Student: A tryptophan sits in a glycine-rich loop at this site, with a tyrosine close by. The target is a barstar (barnase inhibitor) domain-containing protein from Actinomycetes, and its sequence is: MPAWLSVALWSREYQRQGRPDAPAGQVFALGGQHIVDRDTFYCAIGEAINGPGGYFGWNLDALDDCLRGGWGATTPFTLHWDFSAEARTRLAELVPAGDRELALFDLLLEIFEERGVSVILR

The starting design is an 84-residue minibinder: SNLEDLTPAQLRAHFMAVSLLNFLYRVEPVARGSYSEELARARRILEPYASGEFGDASDEENARELQRVESELRRIFREARAAQ

Modelled complex:
Amino acid sequence: MPAWLSVALWSREYQRQGRPDAPAGQVFALGGQHIVDRDTFYCAIGEAINGPGGYFGWNLDALDDCLRGGWGATTPFTLHWDFSAEARTRLAELVPAGDRELALFDLLLEIFEERGVSVILR
Amino acid sequence: SNLEDLTPAQLRAHFMAVSLLNFLYRVEPVARGSYSEELARARRILEPYASGEFGDASDEENARELQRVESELRRIFREARAAQ
């Protein structure tokens, strides 16, 4: 079990205190080193935005809802995606996007850009 | 139970449930006392997973249950915001 999951579990009380949304223009760091599939991506983005154990969606529709505001962050914002080359290789599964198919990684980038998130790949 | 004993799929379900409890806690003040029965039911469903307590249900059954809870919490949140 990654150590950051243990920290997330211990921070439950912090989440119960109902943090206000970060204002627009914030910069969040998304650590890609532990992203190995879609579920670990959702874990990582929840932690990046809302702290350990935080929620920011567990599927694409939920992520899109969260980016519309009220879930911890206000768009526009900047997302520094650290270790993104590794995450790109691990999120390479093709998923439907209307009449096309994209790698999941690329669809996530499209969703972020459509909602006013500037993603910086590192 | 000890998180070190969970399978990878159970650990993912555990973390999803922790995340959904944190989401539920953000929904409660927006709901302003509405949906109290639905929110209480969601909490009772999530608590065993968040405590690392897994029964005989398959990984697929656990995932479907958690997906239903997420959908319900999202619906409640959207409705509660629209009523403000």

How do the two meet?

Tutor: The structures and outcomes we discuss are all computed predictions, and none is a measurement. Your tryptophan is the target's W58, and the tyrosine is Y55. The binder lays its first and third helices against these rings and the target's W71, while its arginines pair with the target's D21, D37 and D65.

Student: The first trial is R81A, near the end of the binder's third helix. What happens?

Tutor: It is expected to hurt. The arginine makes a hydrogen bond to the backbone of the target's G69, whereas alanine keeps no lasting contact. Losing that bond probably accounts for the cost.

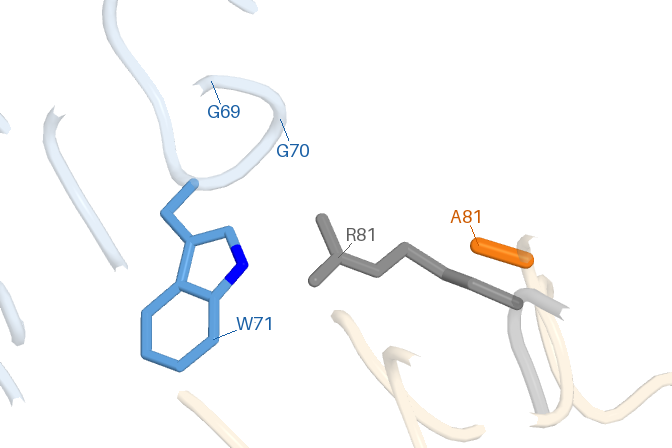
R81A near the target's G69, G70 and W71, with the old side chain in gray, the new one in orange and target residues in blue. The close-ups each come from a single predicted structure, whose polar contacts are dashed; the text follows the consensus of the predictions, so the two can differ.

Student: What about E70M, in the same helix?

Tutor: That is predicted to weaken binding greatly. The glutamate lies against the target's Y55 and W58, making hydrogen bonds to the Y55 side chain and the W58 backbone. With methionine, the binder cannot be placed reliably on the target. Methionine has similar reach but no carboxylate, which suggests that those hydrogen bonds matter.

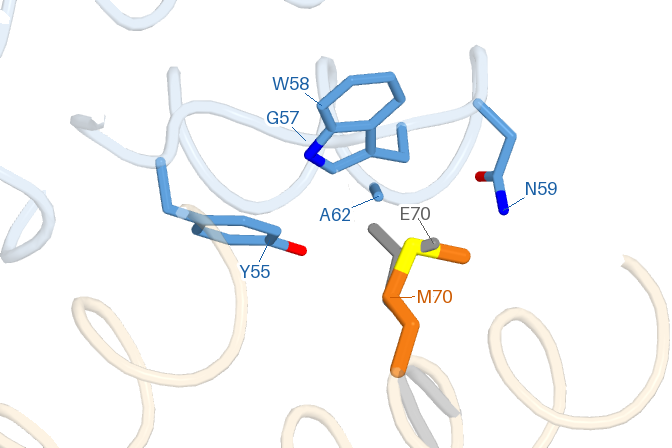
E70M, overlaid on the earlier design's pose, with the target's Y55, W58 and N59.

Student: And M16E, in the binder's first helix?

Tutor: Predicted binding is about the same, so methionine stays. Glutamate rests on the target's W58 as methionine does. The binder's R12 gains a hydrogen bond to the W58 backbone, while its S19 picks up contact with the target's Y55 and loses a hydrogen bond to the G54 backbone. These may offset one another.

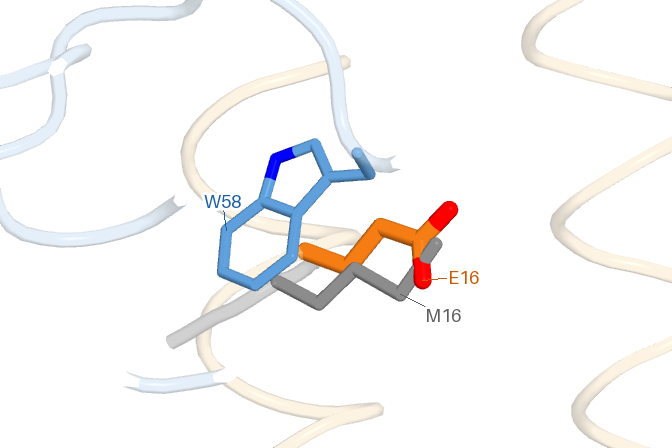
M16E beside the target's W58.

Student: How does E70N fare?

Tutor: It is far less likely to bind, by the model. No dependable arrangement replaces the one in which glutamate meets the target's Y55 and W58. Asparagine can form hydrogen bonds, but it is shorter and neutral, so polarity alone seems insufficient.

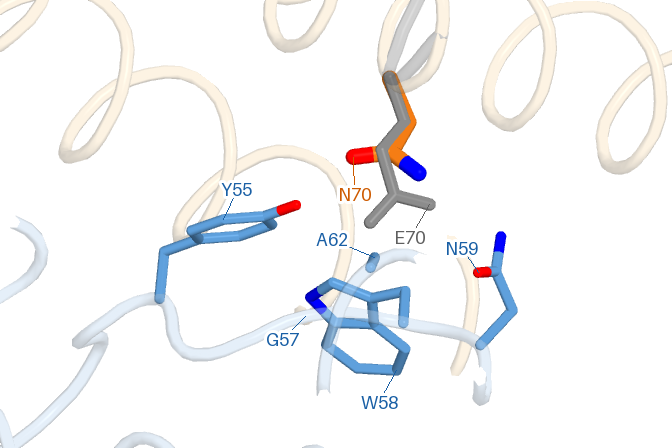
E70N, superimposed on the earlier design's pose, near the target's Y55, G57 and W58.

Student: What does R26W do in the first helix?

Tutor: This variant is expected to be a weaker binder. On the target, the arginine forms a salt bridge with D21, bonds to the R19 backbone and leans on W71. Tryptophan instead touches Q17, N50 and G72 and hydrogen-bonds to the G18 backbone. The binder's R74 also gains contact with W71, but the new contacts apparently do not repay the loss of the old ones.

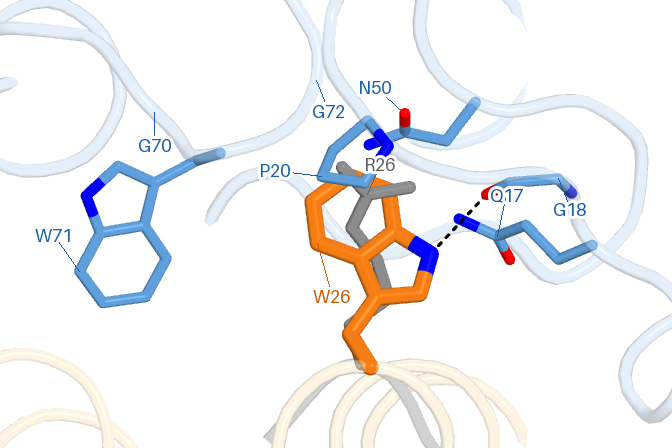
R26W among the target's Q17, G18, N50, W71 and G72.

Student: Next is R74K, in the third helix. How does it compare?

Tutor: It is predicted to weaken binding. Lysine keeps the salt bridge to the target's D65 and the contact with A62, but lies against D65 in place of D61. Since the charge is preserved, arginine's longer reach and broad, flat tip may be what suit this acidic helix.

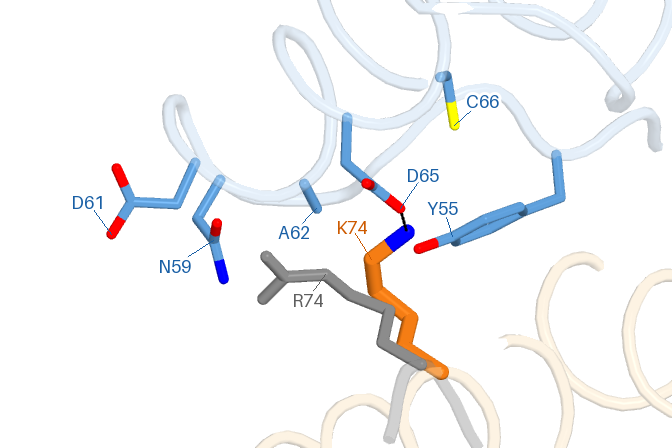
R74K with the target's D61, A62 and D65.

Student: And F15A, in the first helix?

Tutor: It is expected to make little difference, and it is not kept. Phenylalanine touches the target's L5 and C43. With alanine, the binder shifts and this position meets the target's W58. The ring seems dispensable, perhaps because the binder can settle differently without it.

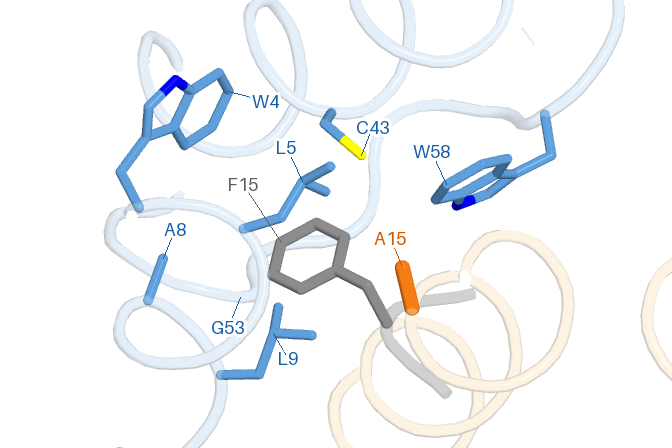
F15A with the target's L5, C43 and W58.

Student: What comes of E70R?

Tutor: A much weaker binder is expected. The prediction finds no convincing fit to the target. Arginine is longer, opposite in charge and a hydrogen bond donor, so it probably cannot reproduce the bonds that glutamate accepts from the target's Y55 and W58.

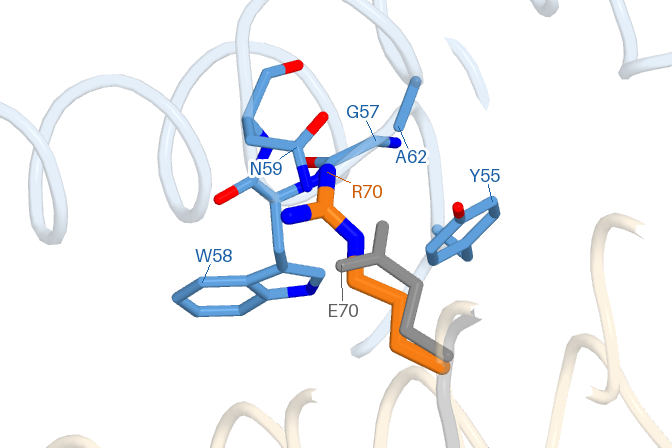
E70R, placed on the earlier design's pose, beside the target's Y55, W58 and A62.

Student: How about L20F, in the first helix?

Tutor: By the model, it is about as likely to bind, so leucine remains. Leucine sits against the target's Y55, and phenylalanine reaches W58 too. The binder's R74 and F77 gain contacts with the target's W71 and G70, respectively. More contact does not automatically make a better design.

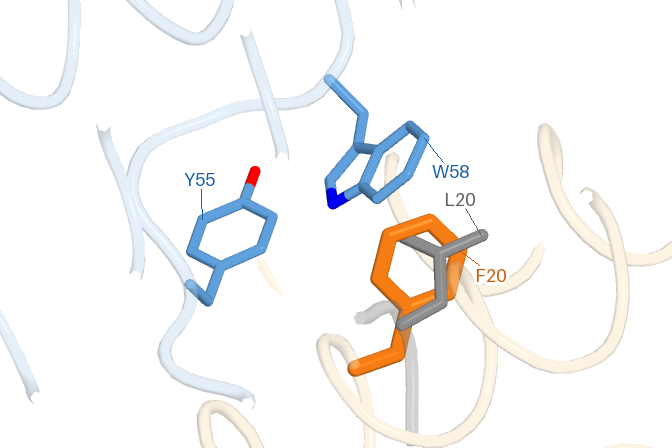
L20F next to the target's Y55 and W58.

Student: And L20A, at the same position?

Tutor: That is expected to hurt badly. Leucine covers part of the target's Y55, and with alanine the binder's placement becomes uncertain. As leucine and phenylalanine perform alike, this position appears to need a sizeable hydrophobic side chain.

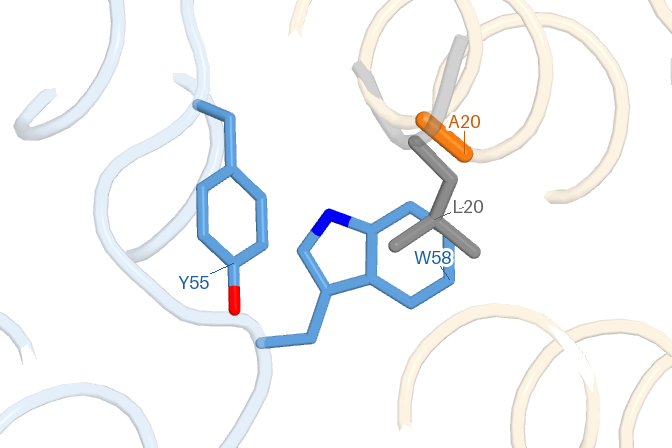
L20A with the target's Y55 and W58.

Student: What happens with M16K?

Tutor: It is predicted to strengthen binding, and this becomes the best design so far, on which the next change is made. Lysine lies on the target's W58 as methionine does, the binder shifts, and its S19 loses the hydrogen bond to the target's G54 backbone. These contacts do not explain the gain. Positive charge may suit the nearby acidic surface, but no new salt bridge appears, and glutamate here carries no clear penalty.

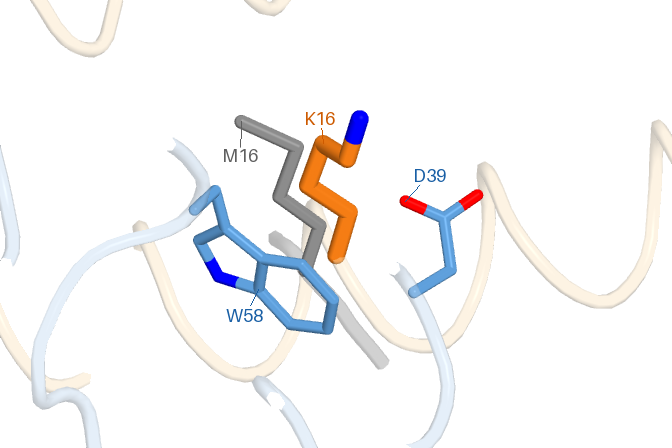
M16K near the target's D39 and W58.

Student: What about L3M, in a loop at the start of the binder?

Tutor: It is less likely to bind, by the model, than the best design so far. Neither side chain holds a contact with the target. The binder's L11 and F15 newly touch the target's L5 and A8, respectively, which leaves the setback unexplained.

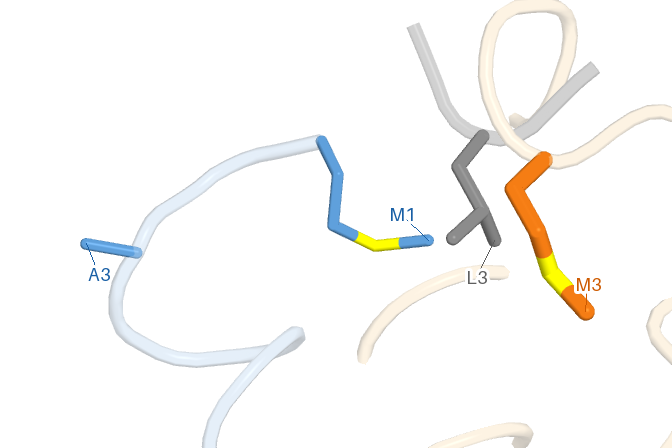
L3M with the target's M1 and A3.

Student: And S51V, in the second helix?

Tutor: Predicted binding is essentially unchanged, and serine stays. Neither serine nor valine engages the target consistently. The binder's R74 adds a hydrogen bond to the backbone of the target's D61, without evident benefit.

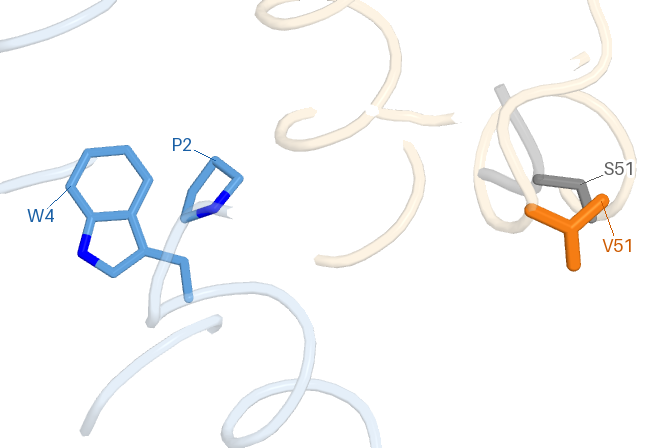
S51V with the target's P2 and W4.

Student: How does the E70Y trial turn out?

Tutor: Binding is predicted to weaken sharply. As with methionine, asparagine and arginine, no trustworthy complex emerges. Together they suggest that the spot beside the target's Y55 and W58 calls for both the size of glutamate and its carboxylate.

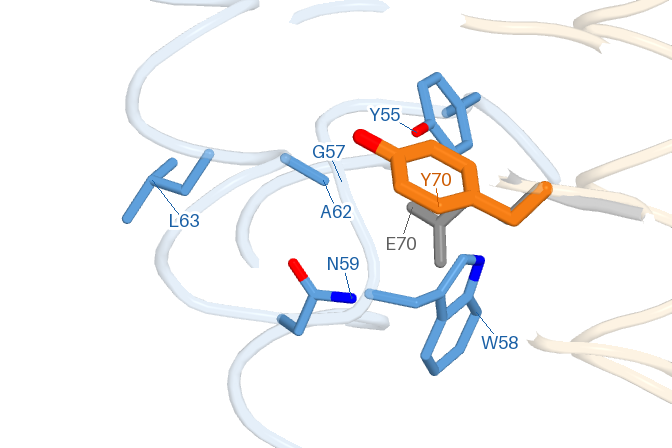
E70Y, overlaid on the earlier design's pose, with the target's Y55, W58 and L63.

Student: What does F15Y do?

Tutor: It is expected to hurt. In the best design so far, phenylalanine only grazes the target's W58. Tyrosine rests on the target's L5, and the binder's Y25 gains contact with the target's Q15. Since alanine is tolerated in the starting design, the added hydroxyl may be awkward here, though the contacts give no clear cause.

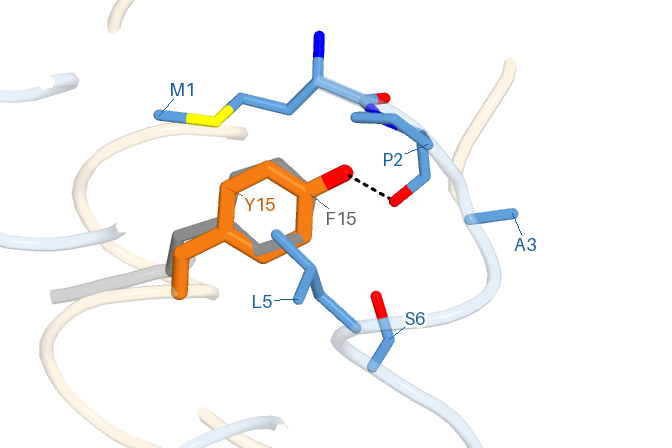
F15Y near the target's A3, L5 and S6.

Student: And F77Y, in the third helix?

Tutor: This is expected to be a far weaker binder. Both rings lie against the target's W71, and tyrosine even adds a hydrogen bond to the G70 backbone, so the contacts alone do not account for it. Possibly the hydroxyl costs more to pull out of water and accommodate than its bond returns.

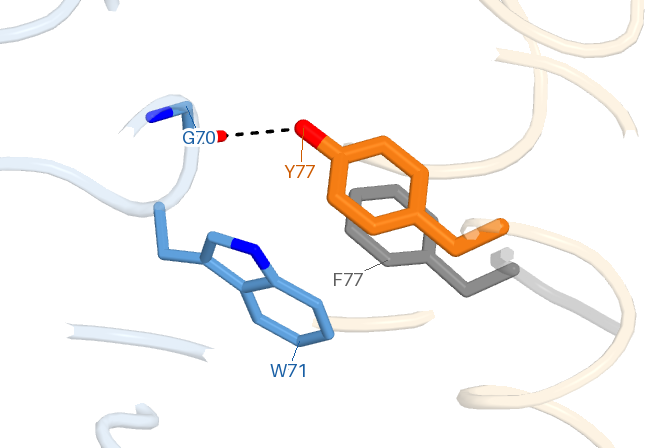
F77Y beside the target's G70 and W71.

Student: What about F23A, in the first helix?

Tutor: It is expected to help, and it is kept alongside M16K. Phenylalanine touches the target's Y55 and W71, while alanine touches only Y55. Around it, the binder's V27 now meets W71, its R26 hydrogen-bonds to the target's N50, and its F77 reaches the target's G70, although its R74 loses contact with the target's D61. Removing the ring plausibly lets its neighbors settle closer.

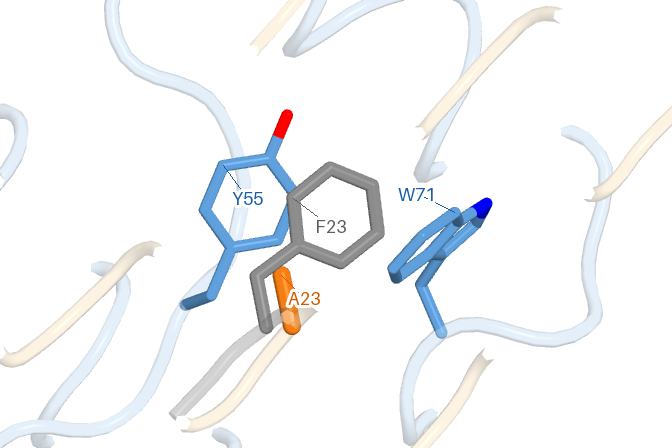
F23A with the target's Y55 and W71.

Student: Which design is best overall?

Tutor: The one carrying M16K and F23A. It is predicted to be a far better binder than the start, and its interface is modelled with confidence. Its sequence is: SNLEDLTPAQLRAHFKAVSLLNALYRVEPVARGSYSEELARARRILEPYASGEFGDASDEENARELQRVESELRRIFREARAAQ

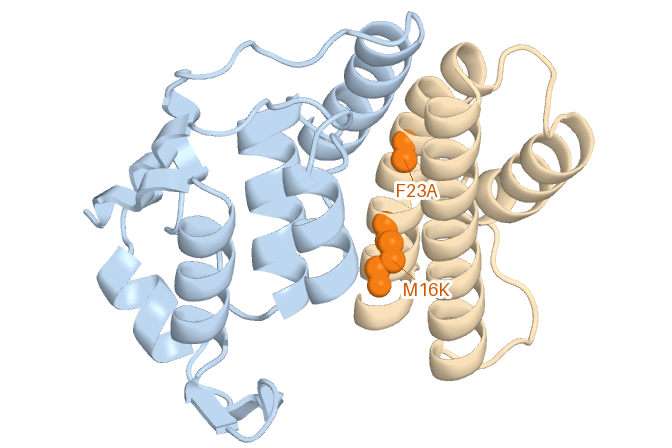
The whole final complex, with the target in pale blue, the binder in pale orange and the side chains changed by M16K and F23A as orange spheres.

Student: So what does this target want from a binder?

Tutor: The predictions favor two helices fitted around the target's Y55, W58 and W71. On the binder, that means glutamate at 70 to hydrogen-bond with the first two, a large hydrophobic residue such as leucine or phenylalanine at 20, and phenylalanine at 77 against the target's W71. They prefer a small alanine at 23 and lysine at 16.

Around that center, they favor arginine at binder position 26, facing the target's R19 backbone and N50, and at 74, paired with the target's D65. Arginine also beats alanine at 81, though its contact is absent from the final complex. The binder's R12 and R78 supply salt bridges and its S19 and N22 supply hydrogen bonds, but no trial changes them.

The predictions argue most strongly against replacing the binder's E70, shrinking its L20 or adding a hydroxyl to its F77. They also disfavor tryptophan at 26, lysine at 74, tyrosine at 15 and methionine at 3.